Student: A tryptophan in a loop, with charged residues around it, marks this site on an Acinetobacter DUF2087 domain-containing protein. The binder is a 64-residue helical minibinder.

Target: MNTTTSEITVHQQDLLVILQRLLKKKDFTLKNLKQEEFQTCLGLASLTIPSSQILNEKDVNQALKHWLNSTGSILWIDHVELRRTLIDYGFLHRNLAGNEYQRLQLLDKHPAKTYIDLLSTMDIDVTVFKIKQQLEQQKLERMNQHMKGAH

Starting binder: MSFEEEEKELRRRHARILVEFFENYADIEDPEDIEDFEEGLARLLEKMRRSYRDFLEARRAAQQ

Structure prediction before any mutation:
Amino acid sequence: MNTTTSEITVHQQDLLVILQRLLKKKDFTLKNLKQEEFQTCLGLASLTIPSSQILNEKDVNQALKHWLNSTGSILWIDHVELRRTLIDYGFLHRNLAGNEYQRLQLLDKHPAKTYIDLLSTMDIDVTVFKIKQQLEQQKLERMNQHMKGAH
Amino acid sequence: MSFEEEEKELRRRHARILVEFFENYADIEDPEDIEDFEEGLARLLEKMRRSYRDFLEARRAAQQ
């Protein structure tokens, strides 16, 4: 194990900032995302696909549709765009016949590797809930400033 | 920003999302893609309907 505690803490803080930026966005698609946001978002989606199973297309679609209606509801895209993008960027493998899908174990050099490893250790639902509460509190404070400062 | 300007901005964002969605399906050849297209569009329209309803509720609450 070559990773130090300081490096883990820096990567965790970077990941939390990325999640905050993603959850602050309104009505966004994959085209709206900068490189780190894009990789993190795809990493989140890929974790809904079990790593030990070969799935057919319908099972992959069901998993992605479920994710888009729950944790991934921040994205305003459909499951087809998400599935294609996961394949194009190396998170999901489709065989030549198009009937078998498998989540890839990411190579150490893959740009999302560190963030996906961290995401796998987190309680994503709790983390997302806490960030949403913080954003709602910020919205209320902004509204109060507008009502009192509008002269 | 006025509520009228907020509403226009909301509609612009939704229009951009719809354009991007249609671009992804510009060359539909398989029958399964047609079903996925229809399902995806319905999902997006429902999200837009809910987003607009939320805007109207926020406007009503701010005007009380």

Tutor: That tryptophan is the target's W76. All structures and binding effects here come from a model, so experiments might disagree.

Student: The first step is F21Y/N24M/L44Q/S51R. On binder helix 1, F21 rests against target D78, and N24 hydrogen-bonds to target E81 and R84. On helix 2, L44 contacts target W76, while S51 grazes it and D27. Does predicted affinity go up or down?

Tutor: Down, and the model cannot place the binder reliably. Polar glutamine may suit the tryptophan less than leucine does, but any of these mutations could be responsible.

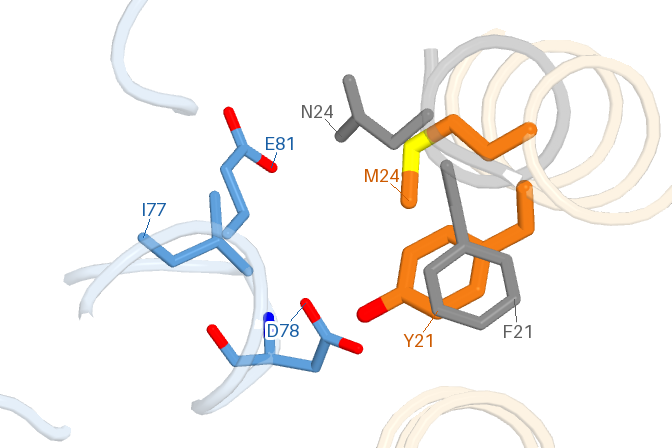
N24M and F21Y overlaid on the earlier pose near target I77, D78 and E81, with old side chains gray, new ones orange and target residues blue. Each close-up shows one of several predicted models, with close polar atoms joined by dashes; the description keeps to bonds found in a majority of the models.

Student: Binder H14, on helix 1, lies against target W76. Which way does modelled binding move with H14K?

Tutor: Downward, with no dependable pose. A flat ring probably fits against the tryptophan better than a flexible, charged lysine.

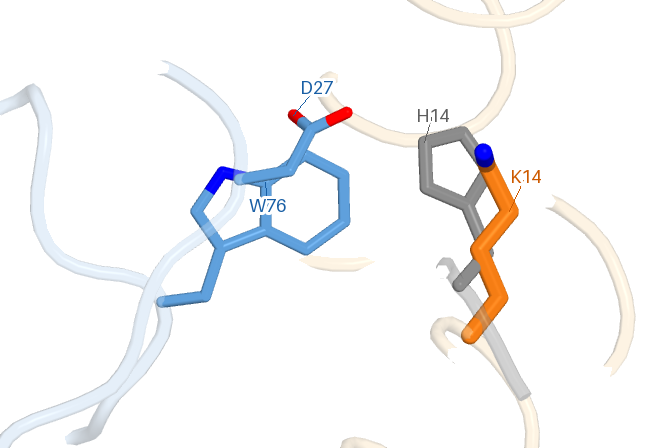
H14K with target D27 and W76.

Student: Besides N24's bonds, helix 1 has Y25 hydrogen-bonding to target D78 and touching V80. Does N24E/Y25V hurt predicted binding?

Tutor: Yes, and the placement becomes uncertain. Glutamate may repel target E81, and valine cannot make tyrosine's hydrogen bond; either could matter.

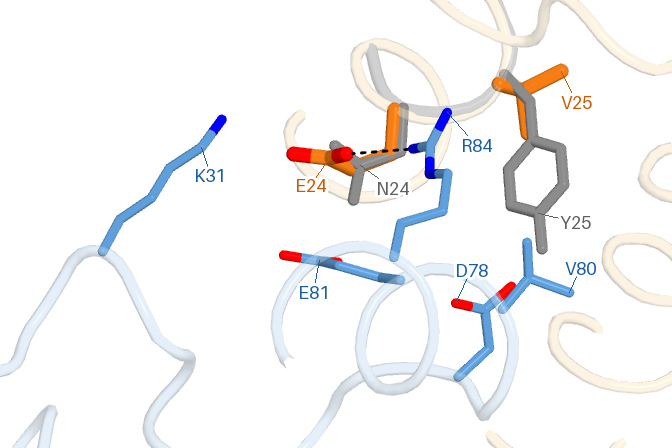
N24E and Y25V with target K31, D78, V80, E81 and R84.

Student: On helix 2, binder D36 hydrogen-bonds to target H79 and touches V80. Does D36G reduce computed affinity?

Tutor: No, it raises it, making this the running best. G36 only brushes target D78 and H79, while binder D33 now reaches V80. Removing an acid near D78 may let the helix settle closer.

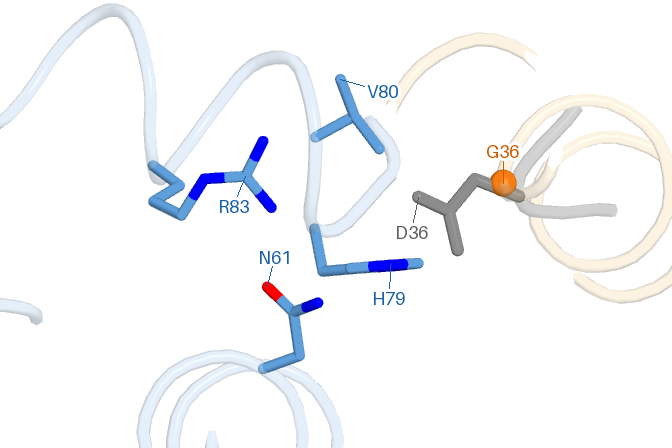
D36G with target N61, H79, V80 and R83.

Student: Binder E20, on helix 1, hydrogen-bonds to target T29 and touches K31. M48, on helix 2, contacts target W76; E9 and E38 make no lasting contact. Does E9D/E20R/E38A/M48A strengthen the predicted hold?

Tutor: No, it gets much weaker, and no trustworthy pose emerges. The old contacts don't identify a culprit.

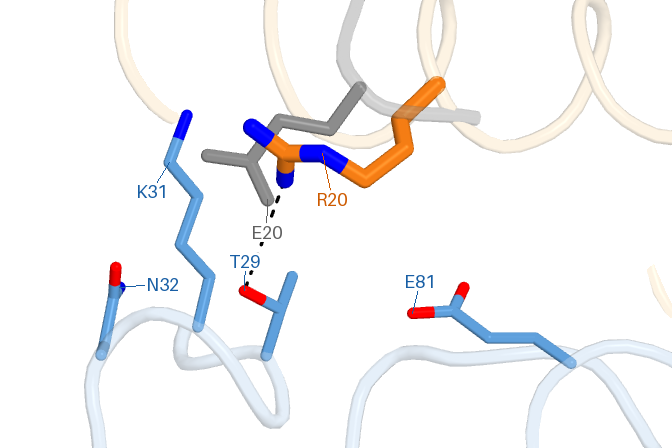
E20R with target T29, K31, N32 and E81.

Student: I28, in the binder's loop, leans on target R84. How would binding shift with I28P?

Tutor: It is predicted to weaken greatly, leaving the pose unresolved. Proline restricts the backbone and may distort the turn between the helices.

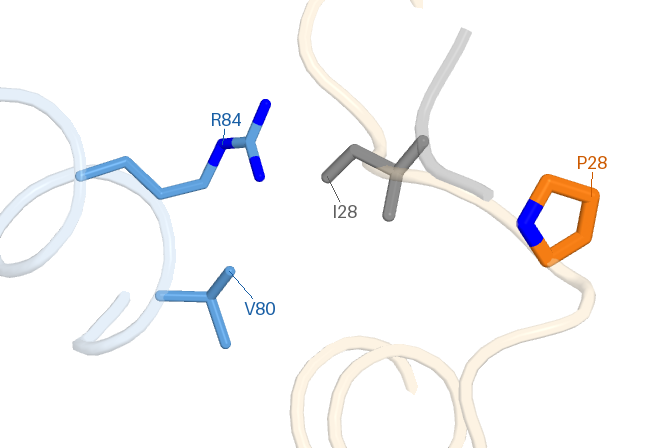
I28P overlaid on the earlier pose near target V80 and R84.

Student: On helix 2, F37 has no regular partner, and M48 still meets target W76. Does F37R/M48A push modelled affinity up or down?

Tutor: Up, giving a new running best. R37 forms a salt bridge with target D78 and touches V80, while A48 still contacts W76. The charge pairing is a plausible cause, though the mutations come together.

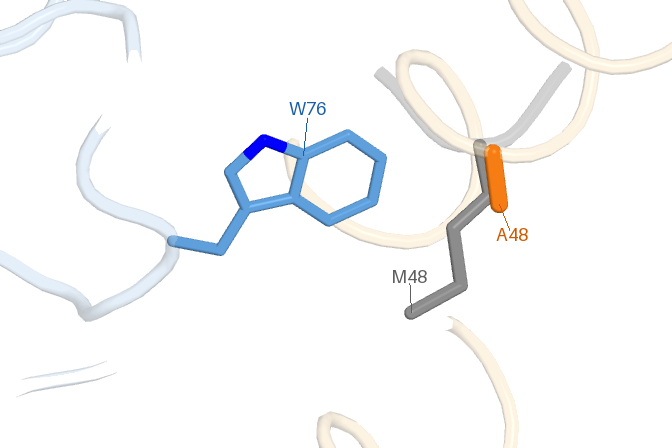
M48A with target W76.

Student: L10R/R37K changes that bridging arginine and a helix 1 leucine that skims target D27. Where does predicted binding move?

Tutor: Sharply downward, without a reliable pose. Lysine keeps the charge but lacks arginine's broad hydrogen-bonding tip. That may matter, but so may R10.

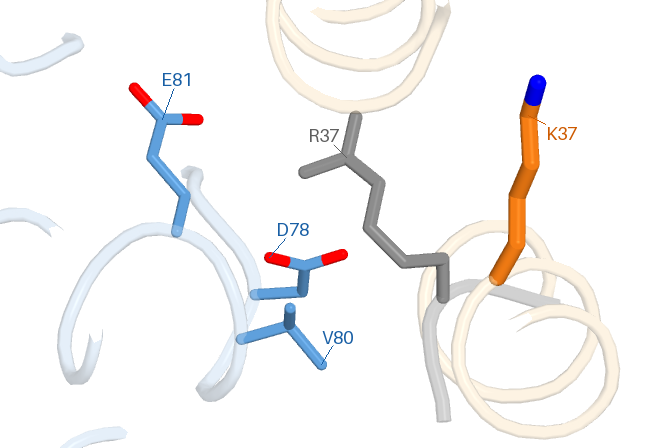
R37K overlaid on the earlier pose near target D78, V80 and E81.

Student: Binder R16, on helix 1, grazes target N32; F21 and R37 meet target D78; Q63, near the binder's end, has no steady partner. Does R16K/F21Q/R37F/Q63E hurt computed binding?

Tutor: Yes, badly, and the placement is unclear. Restoring phenylalanine removes the charge that pairs with D78, a reasonable but unisolated suspect.

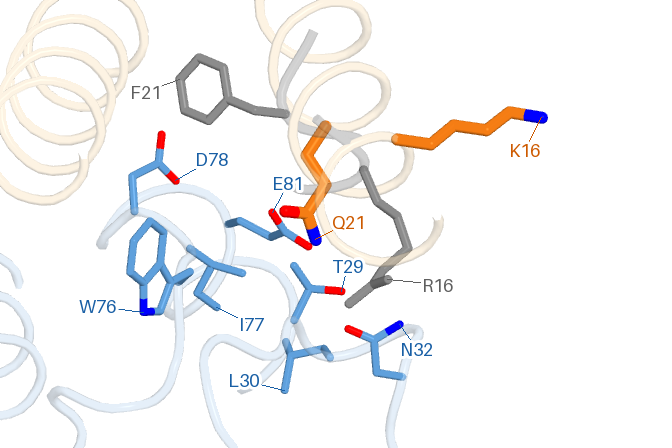
F21Q and R16K overlaid on the earlier pose near target T29, N32, W76, D78 and E81.

Student: Binder E20 still lies by target T29 and K31. Does E20Y reduce predicted affinity?

Tutor: No, it leaves it about level, and the running best stays. The pose shifts: Y20 touches target I77 and hydrogen-bonds to D78 and E81, and binder F3 reaches target M143 and M147. But binder H14 leaves W76 and F21 leaves D78, so gains may cancel losses.

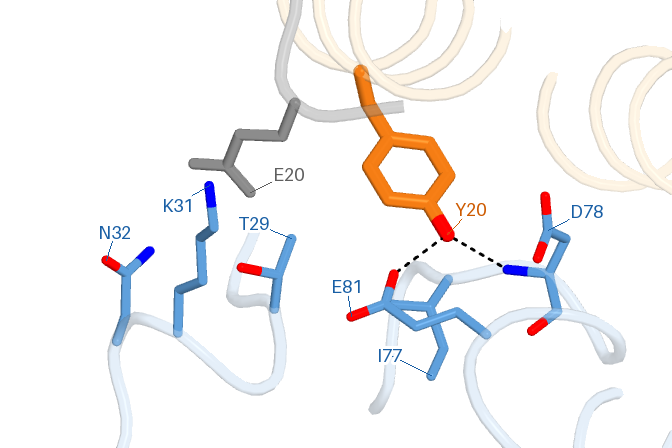
E20Y with target T29, K31, I77, D78 and E81.

Student: E20R/R43M changes the same glutamate, plus a helix 2 arginine now only brushing target K65 and N69. Does it strengthen the modelled hold?

Tutor: Yes, and it becomes the running best. In a shifted pose, M43 lies against target K65, and binder D30 forms a salt bridge with target R84. R20 touches T29 and K31 despite sharing K31's charge. Removing a positive charge near K65 may help, but E20R also appears in an earlier losing set, so neither mutation earns sole credit.

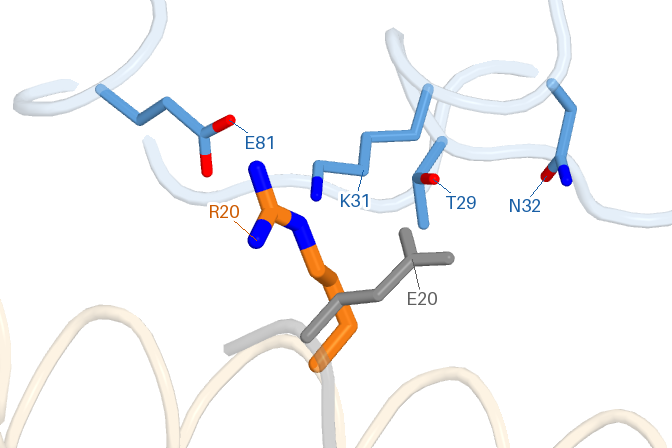
E20R with target T29, K31, N32 and E81.

Student: Loop residue I28 no longer contacts the target consistently. How would binding shift with I28A?

Tutor: It is expected to weaken. A28 has no partner either, but binder D30 loses its bridge to target R84, and M43 leaves target K65. The effect is presumably indirect.

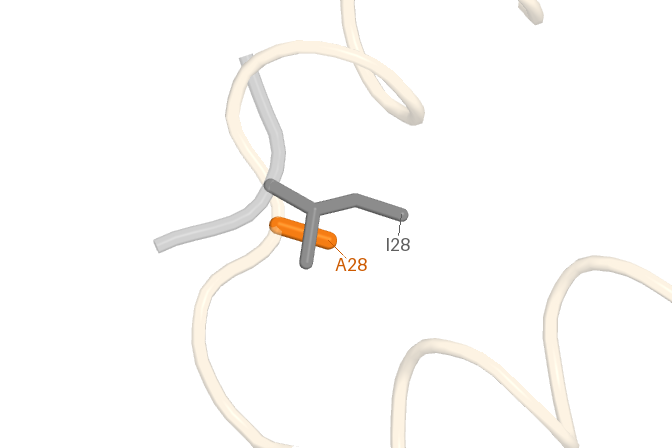
I28A, with no target residue close enough to draw.

Student: Binder F21 still rests on target D78, while the binder's own D27, R53 and Q63 lack steady contacts. Does F21Q/D27N/R53A/Q63E send predicted affinity up or down?

Tutor: Up, so it is the new running best. Q21 hydrogen-bonds to target D78, and binder H14 to target D27, though M43 loses K65. An amide plausibly suits aspartate better than a greasy ring does. Still, F21Q isn't isolated, and it also belongs to the losing set that removes R37.

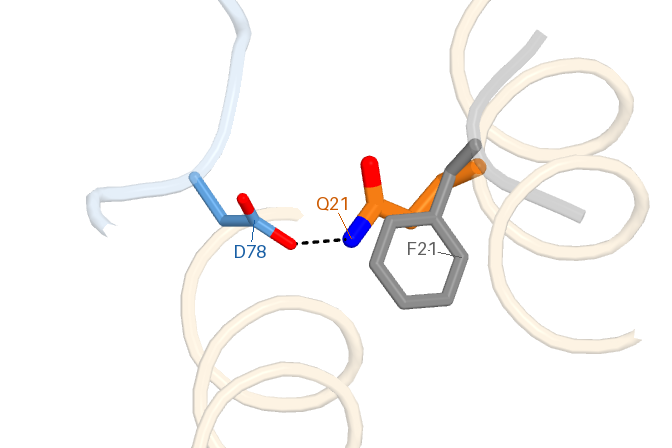
F21Q with target D78.

Student: Binder N24 now just grazes target E81, and E46, on helix 2, has no lasting contact. Which direction does computed binding take with N24M/E46A?

Tutor: It stays roughly flat, so neither is kept. M24 rests against E81, and A46 finds no partner.

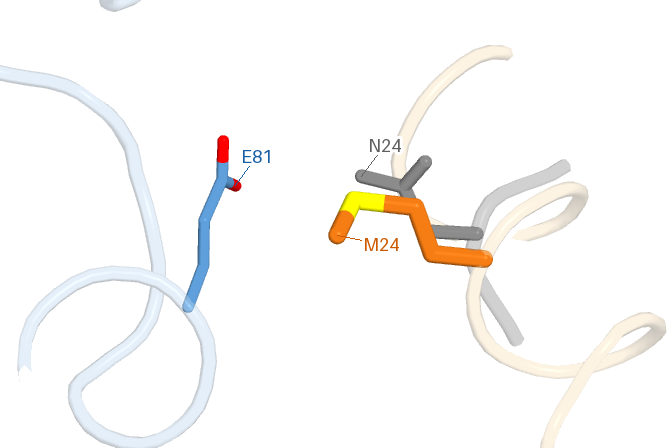
N24M with target E81.

Student: Does N24M alone, replacing that lightly touching asparagine, hurt predicted binding?

Tutor: No, it is essentially unchanged, and N24 stays. Methionine again contacts target E81, but probably offers little to a charged group.

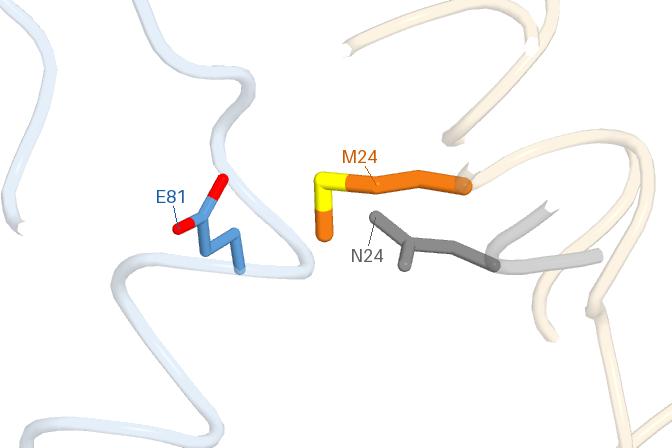
N24M on its own with target E81.

Student: Binder I28 still lacks a steady partner. On this running best, does I28A reduce modelled affinity?

Tutor: No, it leaves it much as it is, and isn't kept. Binder Q21 gains packing against target D78 while R37 loses some. The mutation's earlier cost seems to depend on the surrounding sequence.

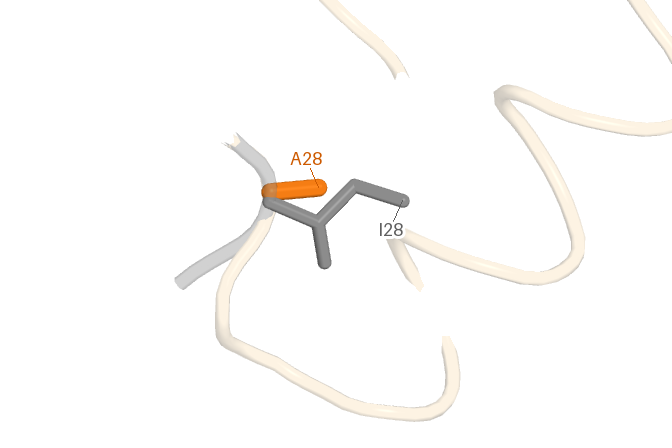
I28A with the old binder overlaid on the new pose and no target residue close enough to draw.

Student: On helix 2, D33 touches target V80 and forms salt bridges with R83 and R84. G36 and G40 skim target D78. K47 contacts target W76 and hydrogen-bonds to the backbone of L68, S73 and L75. Does D33L/G36F/G40K/K47T strengthen the predicted hold?

Tutor: No, it becomes far weaker, with no credible pose. Leucine cannot pair with arginines, threonine lacks lysine's reach, and larger residues may crowd the glycine positions. Their shares can't be separated.

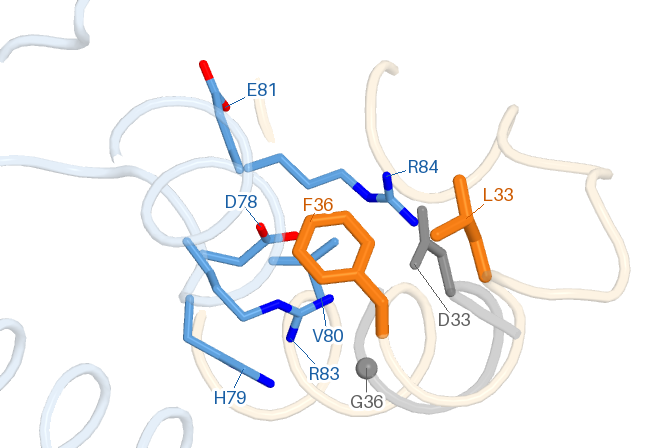
D33L and G36F overlaid on the earlier pose near target D78, H79, V80, R83 and R84.

Student: D33E/E39P changes that same aspartate and a helix 2 glutamate paired with target K65. How would binding shift?

Tutor: The model expects a steep drop and gives no settled pose. Proline removes the charge and probably disrupts the helix, although the longer acid at 33 might also fit poorly.

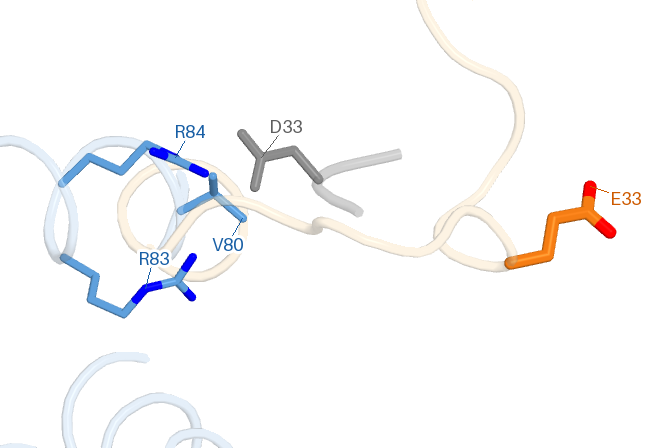
D33E overlaid on the earlier pose near target V80, R83 and R84.

Student: Binder A42, on helix 2, has no regular target contact. Does A42E push predicted affinity up or down?

Tutor: Neither, it seems, and the running best stays. E42 finds no partner either, which probably explains it.

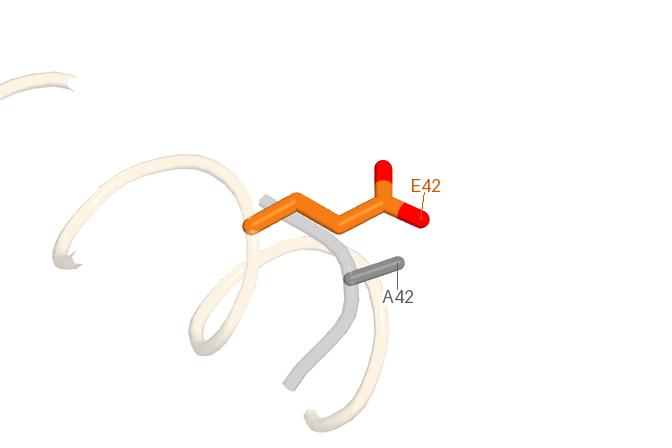
A42E, with no target residue close enough to draw.

Student: Which design is best overall?

Tutor: The one carrying D36G, F37R/M48A, E20R/R43M and F21Q/D27N/R53A/Q63E. Its predicted binding is far better than the start's, and its interface is modelled with confidence.

Final binder: MSFEEEEKELRRRHARILVRQFENYANIEDPEDIEGREEGLAMLLEKARRSYADFLEARRAAEQ

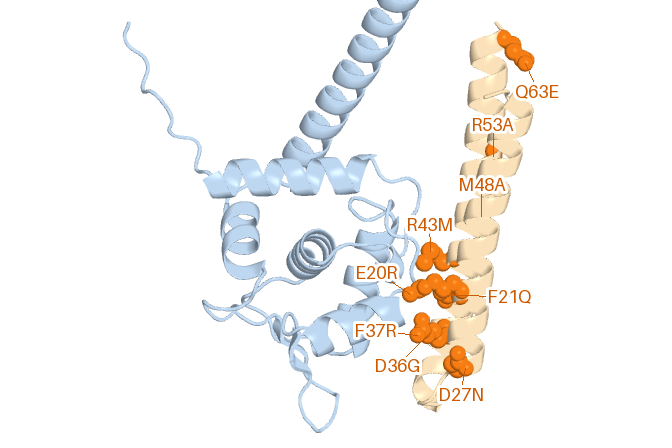
The final complex, with the target pale blue, the binder pale orange and side chains that differ from the start as orange spheres.

Student: So what does this target want from a binder?

Tutor: The predictions favor surrounding target W76 with a ring at binder position 14, nonpolar side chains at I17, L44 and A48, and a long lysine at 47 that reaches the neighboring backbone.

Around that, they favor matching charges and hydrogen bonds. Binder R13 and H14 meet target D27, Q21 and R37 meet D78, and R20 ends up paired with E81. The binder's acids D30 and D33 face the target's R83/R84 patch, and E39 faces K65. Much of this support comes from contacts and combined mutations, whereas the gain from glycine at 36 is isolated.

They argue against lysine at 14 and proline at 28. Less certainly, they also discourage proline at 39, bulk at 36 and 40, and replacing D33, R37 or K47.